The binder covers a patch on a YjgF-like protein from Pleosporomycetidae that includes a proline-rich loop, an acidic stretch of helix and several neighboring loops. It is an 87-residue minibinder that meets this surface mainly with its β-strands.

Target sequence: MTSPSSNKPQTFNPSTVAAPPPTYNQVSTTPLLPTTRLITLAGQTGILPSTGKPSPIHTEQYKQAYQNVLNCLRAVGATPRDIIHVRHYIVQESGDAELNKVPIVERGWGELWMEFMDREGGGHRPPDTVLGVAALAVPGLLYEVEVWAVVH

Starting binder: LDEEVRILEDLVERFFRDRGASVVVRVSRSGDSARVYIRYTGPDGRQKSIVFKITREGNERRVRLLYASNKSVGEELYRRFIELLSR

Backbone model:
Amino acid sequence: MTSPSSNKPQTFNPSTVAAPPPTYNQVSTTPLLPTTRLITLAGQTGILPSTGKPSPIHTEQYKQAYQNVLNCLRAVGATPRDIIHVRHYIVQESGDAELNKVPIVERGWGELWMEFMDREGGGHRPPDTVLGVAALAVPGLLYEVEVWAVVH
Amino acid sequence: LDEEVRILEDLVERFFRDRGASVVVRVSRSGDSARVYIRYTGPDGRQKSIVFKITREGNERRVRLLYASNKSVGEELYRRFIELLSR
Repeated sequence: MTSPSSNKPQTFNPSTVAAPPPTYNQVSTTPLLPTTRLITLAGQTGILPSTGKPSPIHTEQYKQAYQNVLNCLRAVGATPRDIIHVRHYIVQESGDAELNKVPIVERGWGELWMEFMDREGGGHRPPDTVLGVAALAVPGLLYEVEVWAVVH
Repeated sequence: LDEEVRILEDLVERFFRDRGASVVVRVSRSGDSARVYIRYTGPDGRQKSIVFKITREGNERRVRLLYASNKSVGEELYRRFIELLSR
């Protein structure tokens, strides 16, 4: 595959690498042009603007984190379609014994990420890394997402 | 559980073949449950995803449609799958 005519990130899955789950693709390529801006975001979390604290409900934290990603990208003239790489950080020990029994990849952040990307990113599935972590910076955080993007 | 997954895989492959679309199915098994991840490309060239979870609890099977990029497609596949399982 040669460079695409579109300047948006292009993704694909080489046949020589195991097929990924639907939340990401294995490879993203994007041209670097004289006008290209690299956009990096601080990790986004589920701290609610209304309270300054994370929701105790894990899925509400995911939704807030994704809204924050959208707001940050919009502030610099980008959209989630422009994302080139993602990191998902999931706190392994959630404080909820039933949730702890659920593998980190099955706790619902993936479906909400797909919904977000289908709605705001045109179905784009940028490469990602998913990590279980012992803790995040603020007590009560269960999730953080880190995003890099490019625009031209 | 393997039988249910095989029935769903076959249904999905036929469903999209009949509609001229390519599809890739990936299965992830954990204990008494399986997640079936479906990725296809719609006529608009956009990637679409469907996720099912199949759980076997004793004599019962439980099927959940966890996600569908296109809800009508996901719901149609769900209905057909339930019908096949009832036979």

All structures and outcomes here are computed, so every effect on binding is a prediction, not a measurement. Each design adds mutations to the parent, the best binder so far.

## Design 1: Leu66 and Ser69

The mutations are p.Leu66Lys and p.Ser69Phe. Leu66, on strand 4, grazes target Glu111, while the loop residue Ser69 hydrogen-bonds to target Asp118. The mutant should bind less avidly than the parent, and has no reliable modeled pose. Phenylalanine cannot supply serine's hydrogen bond, but either mutation could be responsible.

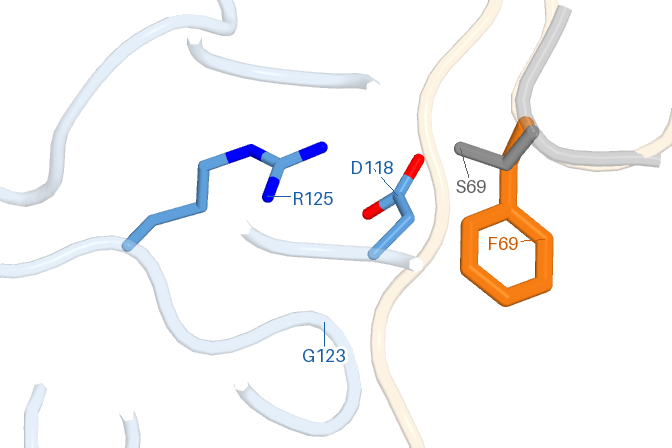
The p.Ser69Phe site near target Asp118 and Arg125, with the old side chain gray, the new one orange and target residues blue. In every panel, a dashed line is a polar contact in that particular model; the text counts only contacts that most of the models share.

## Design 2: Arg26

On strand 1, p.Arg26Asp replaces an arginine that hydrogen-bonds to the backbone of target Ala19 and rests against Pro21. If the binder takes on this mutation, engagement will likely be impaired. Its placement becomes uncertain, perhaps because a short, charged carboxylate suits this nonpolar loop poorly.

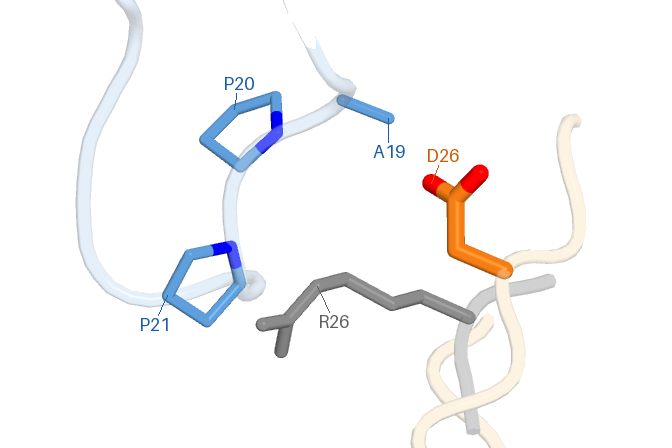
The p.Arg26Asp site beside target Ala19, Pro20 and Pro21.

## Design 3: Tyr67

Tyr67, on strand 4, lies against target Glu111, Met114 and Glu115, hydrogen-bonding to the helix backbone and to Asp118. Applied to this binder, p.Tyr67Glu is predicted to be highly detrimental. No dependable pose emerges. Glutamate removes the aromatic surface and probably repels the acidic helix.

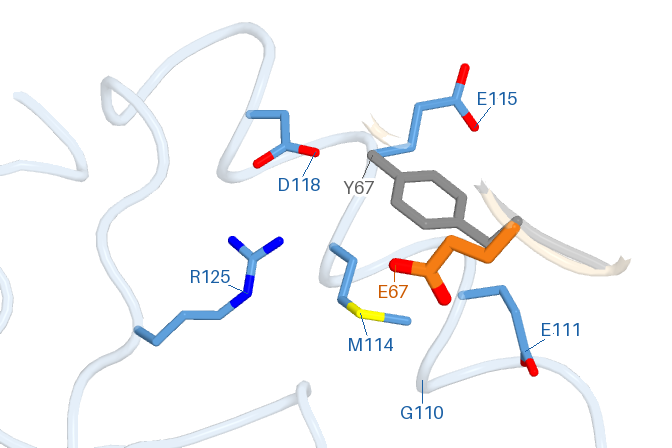
The p.Tyr67Glu variant laid onto the parent's pose, near target Glu111, Met114, Glu115 and Asp118.

## Design 4: Arg26 and Tyr67

Here p.Arg26His alters the contact with target Ala19 and Pro21, and p.Tyr67Leu the contact with the target helix. With both, the binder is expected to bind much less readily, and its position is unresolved. Leucine lacks tyrosine's ring and hydroxyl, a plausible cause, though histidine may contribute.

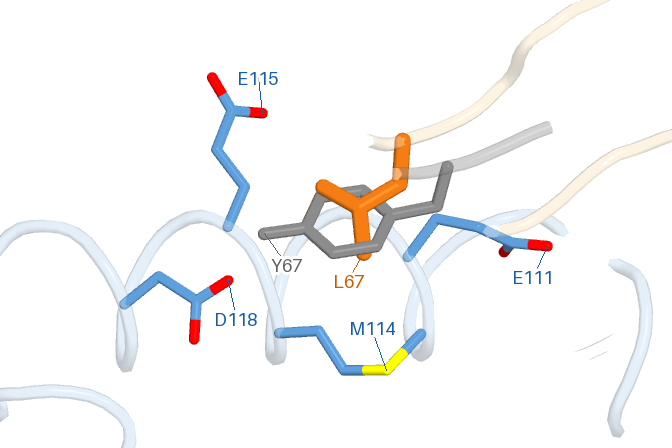
The p.Tyr67Leu site against target Glu111, Met114, Glu115 and Asp118.

## Design 5: Arg39

Arg39, on strand 2, hydrogen-bonds to target Asn25 and the backbone of Pro21 and Tyr24. In the prediction, p.Arg39Phe seems to hurt badly. The complex cannot be modeled with confidence; a rigid, bulky ring may crowd the target loop.

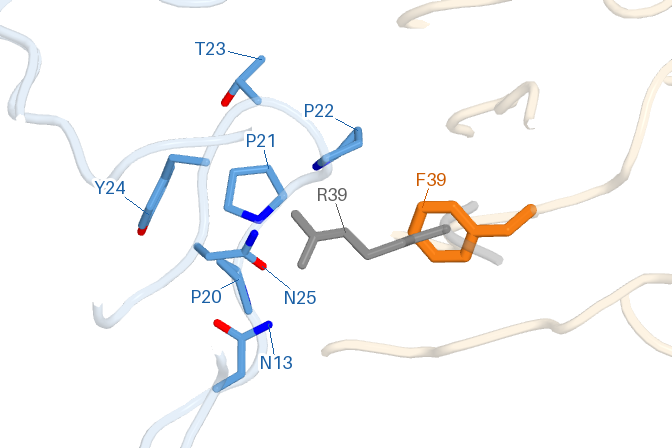
The p.Arg39Phe site near target Pro21, Tyr24 and Asn25.

## Design 6: Gln47

Gln47, on strand 3, hydrogen-bonds to target Asn25. The p.Gln47Ile mutant should bind far less avidly than the parent. It finds no convincing pose, possibly because isoleucine offers Asn25 no polar partner.

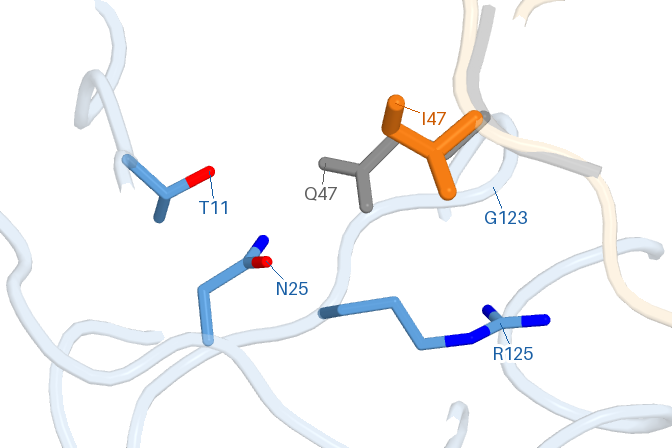
The p.Gln47Ile site near target Asn25 and Arg125.

## Design 7: Gln47

Next, p.Gln47Thr puts a short polar residue in place of the same partner of target Asn25. With it, engagement will likely be severely impaired, and the pose is again uncertain. Threonine and isoleucine are both β-branched and shorter than glutamine, suggesting that reach and shape matter alongside polarity.

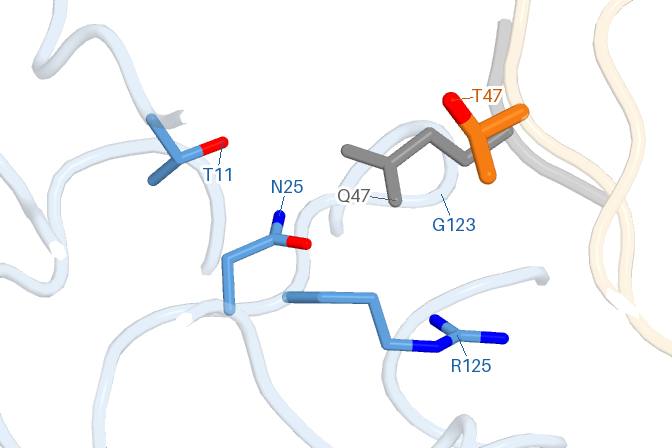
The p.Gln47Thr site near target Asn25 and Arg125.

## Design 8: Arg26

The mutation p.Arg26Val replaces the arginine touching target Ala19 and Pro21. It is predicted to benefit binding, and this design becomes the parent. Val26 gives up the hydrogen bond and the Pro21 contact, and nestles against Ala19. A compact hydrophobic side chain probably suits this spot better than either charge, and valine also favors β-strands.

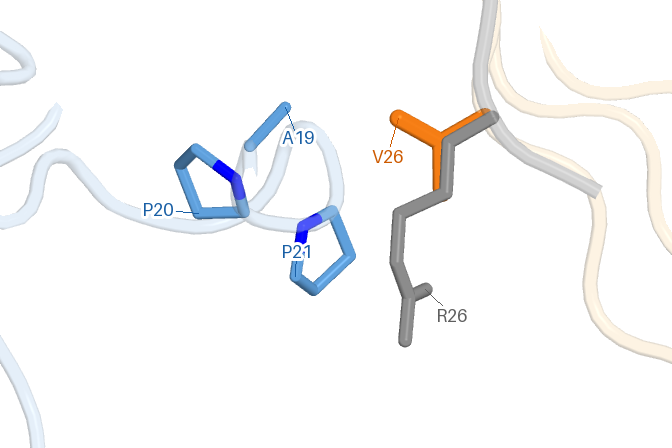
The p.Arg26Val site beside target Ala19, Pro20 and Pro21.

## Design 9: Arg39

With p.Arg39Lys, another long cation replaces the arginine bonded to target Pro21, Tyr24 and Asn25. The binder is now expected to bind less readily. Yet Lys39 keeps those hydrogen bonds and touches target Pro22, while binder Gln47 gains contact with target Arg125. The contacts do not explain the loss.

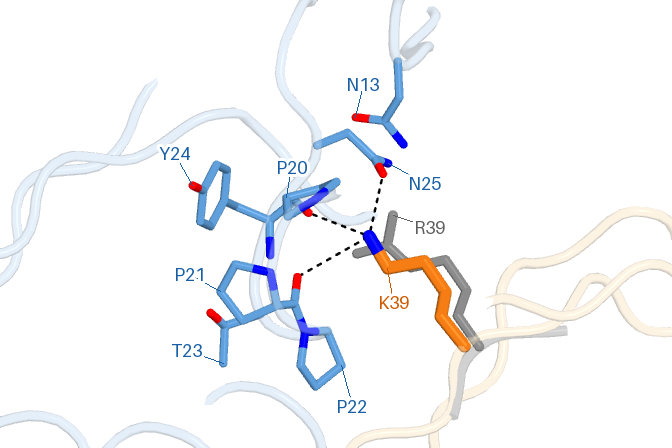
The p.Arg39Lys site near target Pro21, Pro22, Tyr24 and Asn25.

## Design 10: Arg46

Arg46, on strand 3, leans on target Gly122. The p.Arg46His change seems to do little to predicted binding, so the parent stays. His46 retains the contact and adds a hydrogen bond to the glycine's backbone, evidently without net benefit.

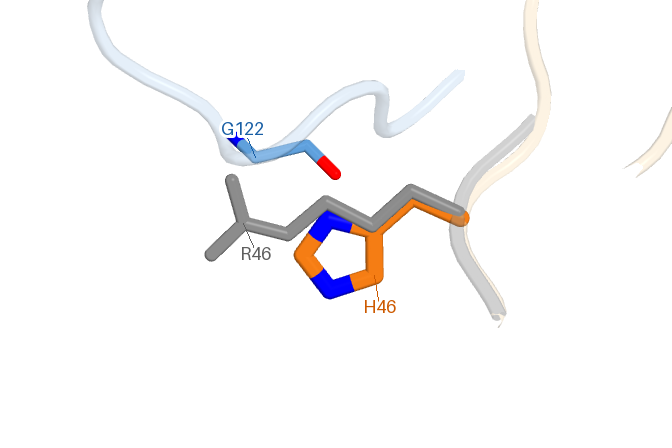
The p.Arg46His site beside target Gly122.

## Design 11: Leu66

The mutation p.Leu66Met changes a residue that only brushes target Glu111. The mutant should bind about as the parent does, and is not kept. Met66 makes the same glancing contact, as one might expect of a conservative swap at the interface's edge.

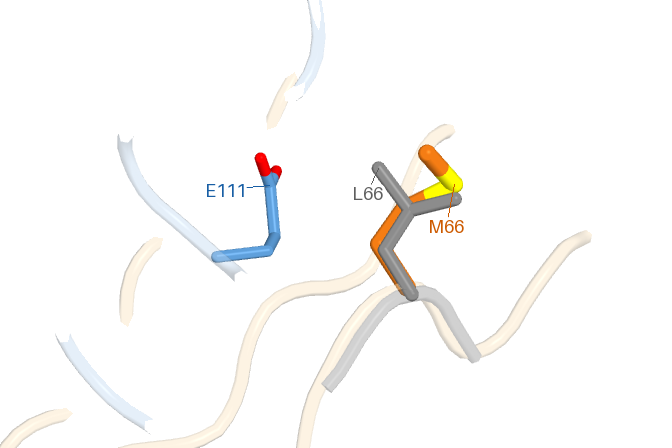
The p.Leu66Met site beside target Glu111.

## Design 12: Arg39

Now p.Arg39Ser shortens the side chain that hydrogen-bonds to target Pro21, Tyr24 and Asn25. Engagement will likely be enhanced, and the mutation is carried forward. Ser39 loses those bonds and just skims target Pro22, while binder Gln47 settles against target Arg125. That new contact also appears with lysine, so it cannot alone explain the gain. Comparing serine with arginine, lysine and phenylalanine suggests that small size is what helps.

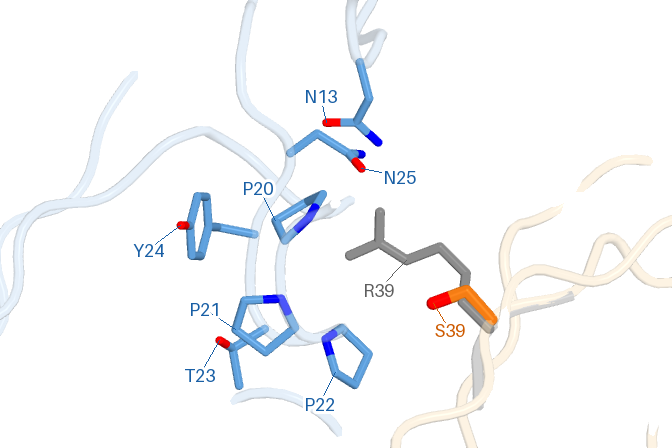
The p.Arg39Ser site near target Pro21, Pro22, Tyr24 and Asn25.

## Design 13: Arg46 and Ser49

This design pairs p.Arg46Lys, at the contact with target Gly122, with p.Ser49Glu. Ser49, on strand 3, currently touches target Pro22 and hydrogen-bonds to Arg125. The pair is predicted to be strongly detrimental, leaving no trustworthy pose. Glutamate could in principle pair with Arg125 but may be too large here; its effect cannot be separated from lysine's.

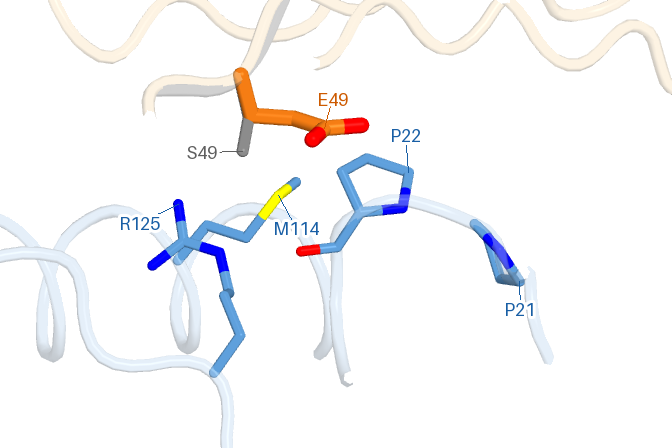
The p.Ser49Glu variant laid onto the parent's pose, near target Pro22, Met114 and Arg125.

## Design 14: Gln47 and Ser69

The mutations p.Gln47Leu and p.Ser69Lys replace the partners of target Asn25 and Arg125, and of target Asp118, respectively. The binder is expected to bind much less readily, with no settled placement. Losing glutamine's amide fits the earlier results at 47, though lysine may share the blame.

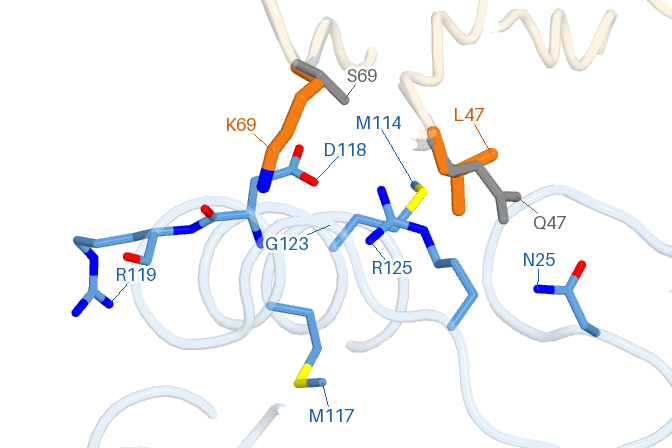
The p.Gln47Leu and p.Ser69Lys variant laid onto the parent's pose, near target Asn25, Asp118 and Arg125.

## Design 15: Arg35 and Tyr67

Arg35, on strand 2, forms salt bridges with target Glu106 and Glu111, and Tyr67 covers the target helix. Together, p.Arg35Glu and p.Tyr67His seem to hurt predicted binding greatly. The pose is indeterminate. Charge reversal probably turns attraction into repulsion, and histidine lacks tyrosine's reach, but neither is tested alone.

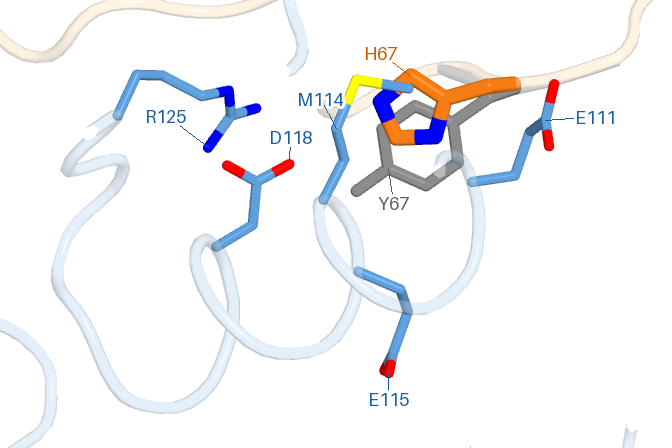
The p.Tyr67His variant laid onto the parent's pose, near target Glu111, Met114, Glu115 and Asp118.

## Design 16: Ser49 and Tyr67

Here p.Ser49Trp enlarges the residue touching target Pro22 and Arg125, while p.Tyr67Ser shrinks the one on the target helix. The mutant should bind far less avidly than the parent, and cannot be placed reliably. Crowding at 49, lost packing at 67, or both could account for this.

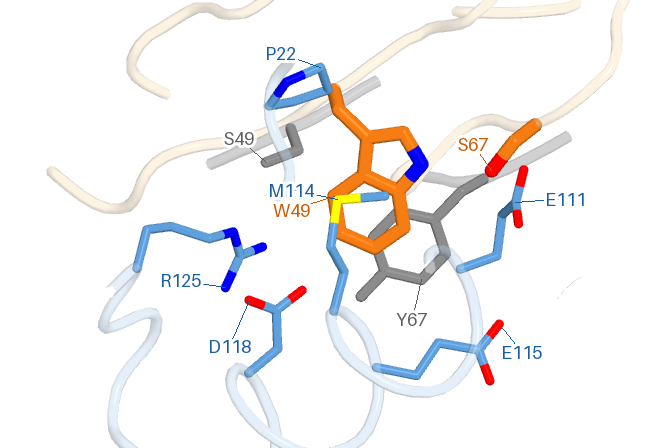
The p.Ser49Trp and p.Tyr67Ser sites near target Pro22, Met114, Asp118 and Arg125.

## Design 17: Ser69

The single mutation p.Ser69Arg replaces the hydroxyl bonded to target Asp118. Engagement will likely be greatly impaired, and no credible pose appears. Although arginine complements aspartate in charge, this loop position may have room only for something small, consistent with the phenylalanine and lysine designs.

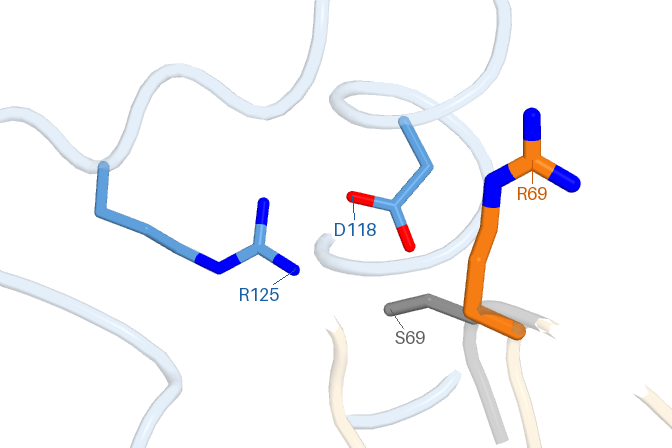
The p.Ser69Arg site near target Asp118 and Arg125.

## Design 18: Ser30

Ser30, on strand 1, has no persistent contact with the target. Applied to this binder, p.Ser30His is predicted to be beneficial, and it joins the parent. His30 lies against target Pro103, so the ring probably extends the interface to a surface serine cannot reach.

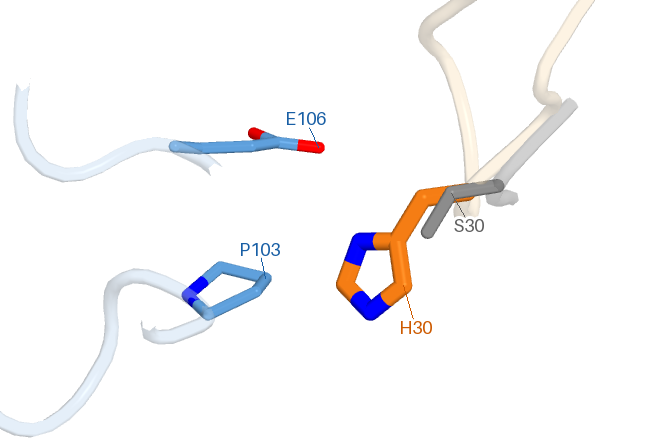
The p.Ser30His site near target Pro103 and Glu106.

## Design 19: Ser49 and Thr55

On strand 3, p.Ser49Ala changes the residue touching target Pro22 and Arg125, and p.Thr55Ile changes one with no lasting target contact. The binder is now expected to bind more readily, and both are kept. Ala49 stays against Pro22 without the hydrogen bond to Arg125, and Ile55 still makes no steady contact. Alanine may suit the proline, or isoleucine may stabilize the strand; the credit cannot be assigned.

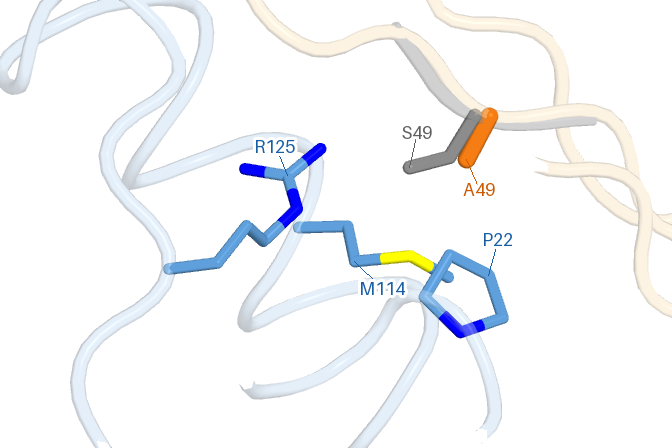
The p.Ser49Ala site near target Pro22, Met114 and Arg125.

## What the target wants

Design 19 is the best overall, carrying p.Arg26Val, p.Ser30His, p.Arg39Ser, p.Ser49Ala and p.Thr55Ile. It is predicted to bind far better than the starting binder, with a confidently modeled interface.

Final binder: LDEEVRILEDLVERFFRDRGASVVVVVSRHGDSARVYISYTGPDGRQKAIVFKIIREGNERRVRLLYASNKSVGEELYRRFIELLSR

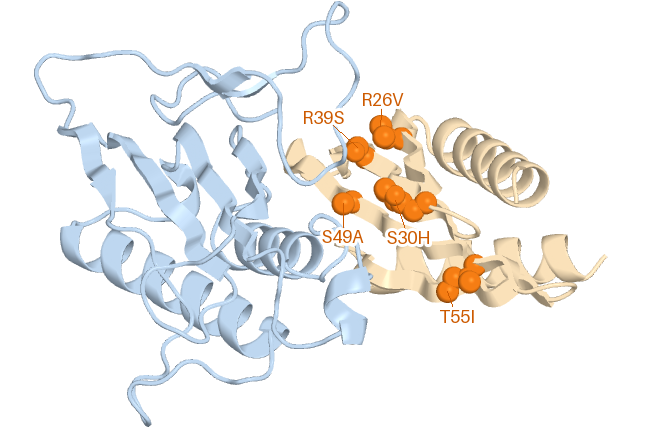
The final complex, with the target pale blue, the binder pale orange and side chains that differ from the start as orange spheres.

On the target's acidic face, the predictions favor binder Tyr67 for packing and hydrogen bonding along the helix, a small hydroxyl at 69 for Asp118, and a positive Arg35 for Glu106 and Glu111, though 35 is only changed in a pair. Binder Gln47 appears to need its long amide side chain to reach target Asn25.

Along the target's proline-rich loop, the predictions favor compact, uncharged binder residues: valine at 26, serine at 39 and, less certainly, alanine at 49, alongside the untested Tyr37 on target Pro21 and Pro22. Histidine at 30 adds contact with target Pro103, while binder positions 46 and 66 tolerate histidine and methionine, respectively.

The predictions argue against replacing binder Tyr67 or Gln47, against an acid at 26 or 67, and against bulk at 39, 69 and probably 49. They also caution against preserving every hydrogen bond, since at 26 and 39 a smaller side chain that gives them up is favored.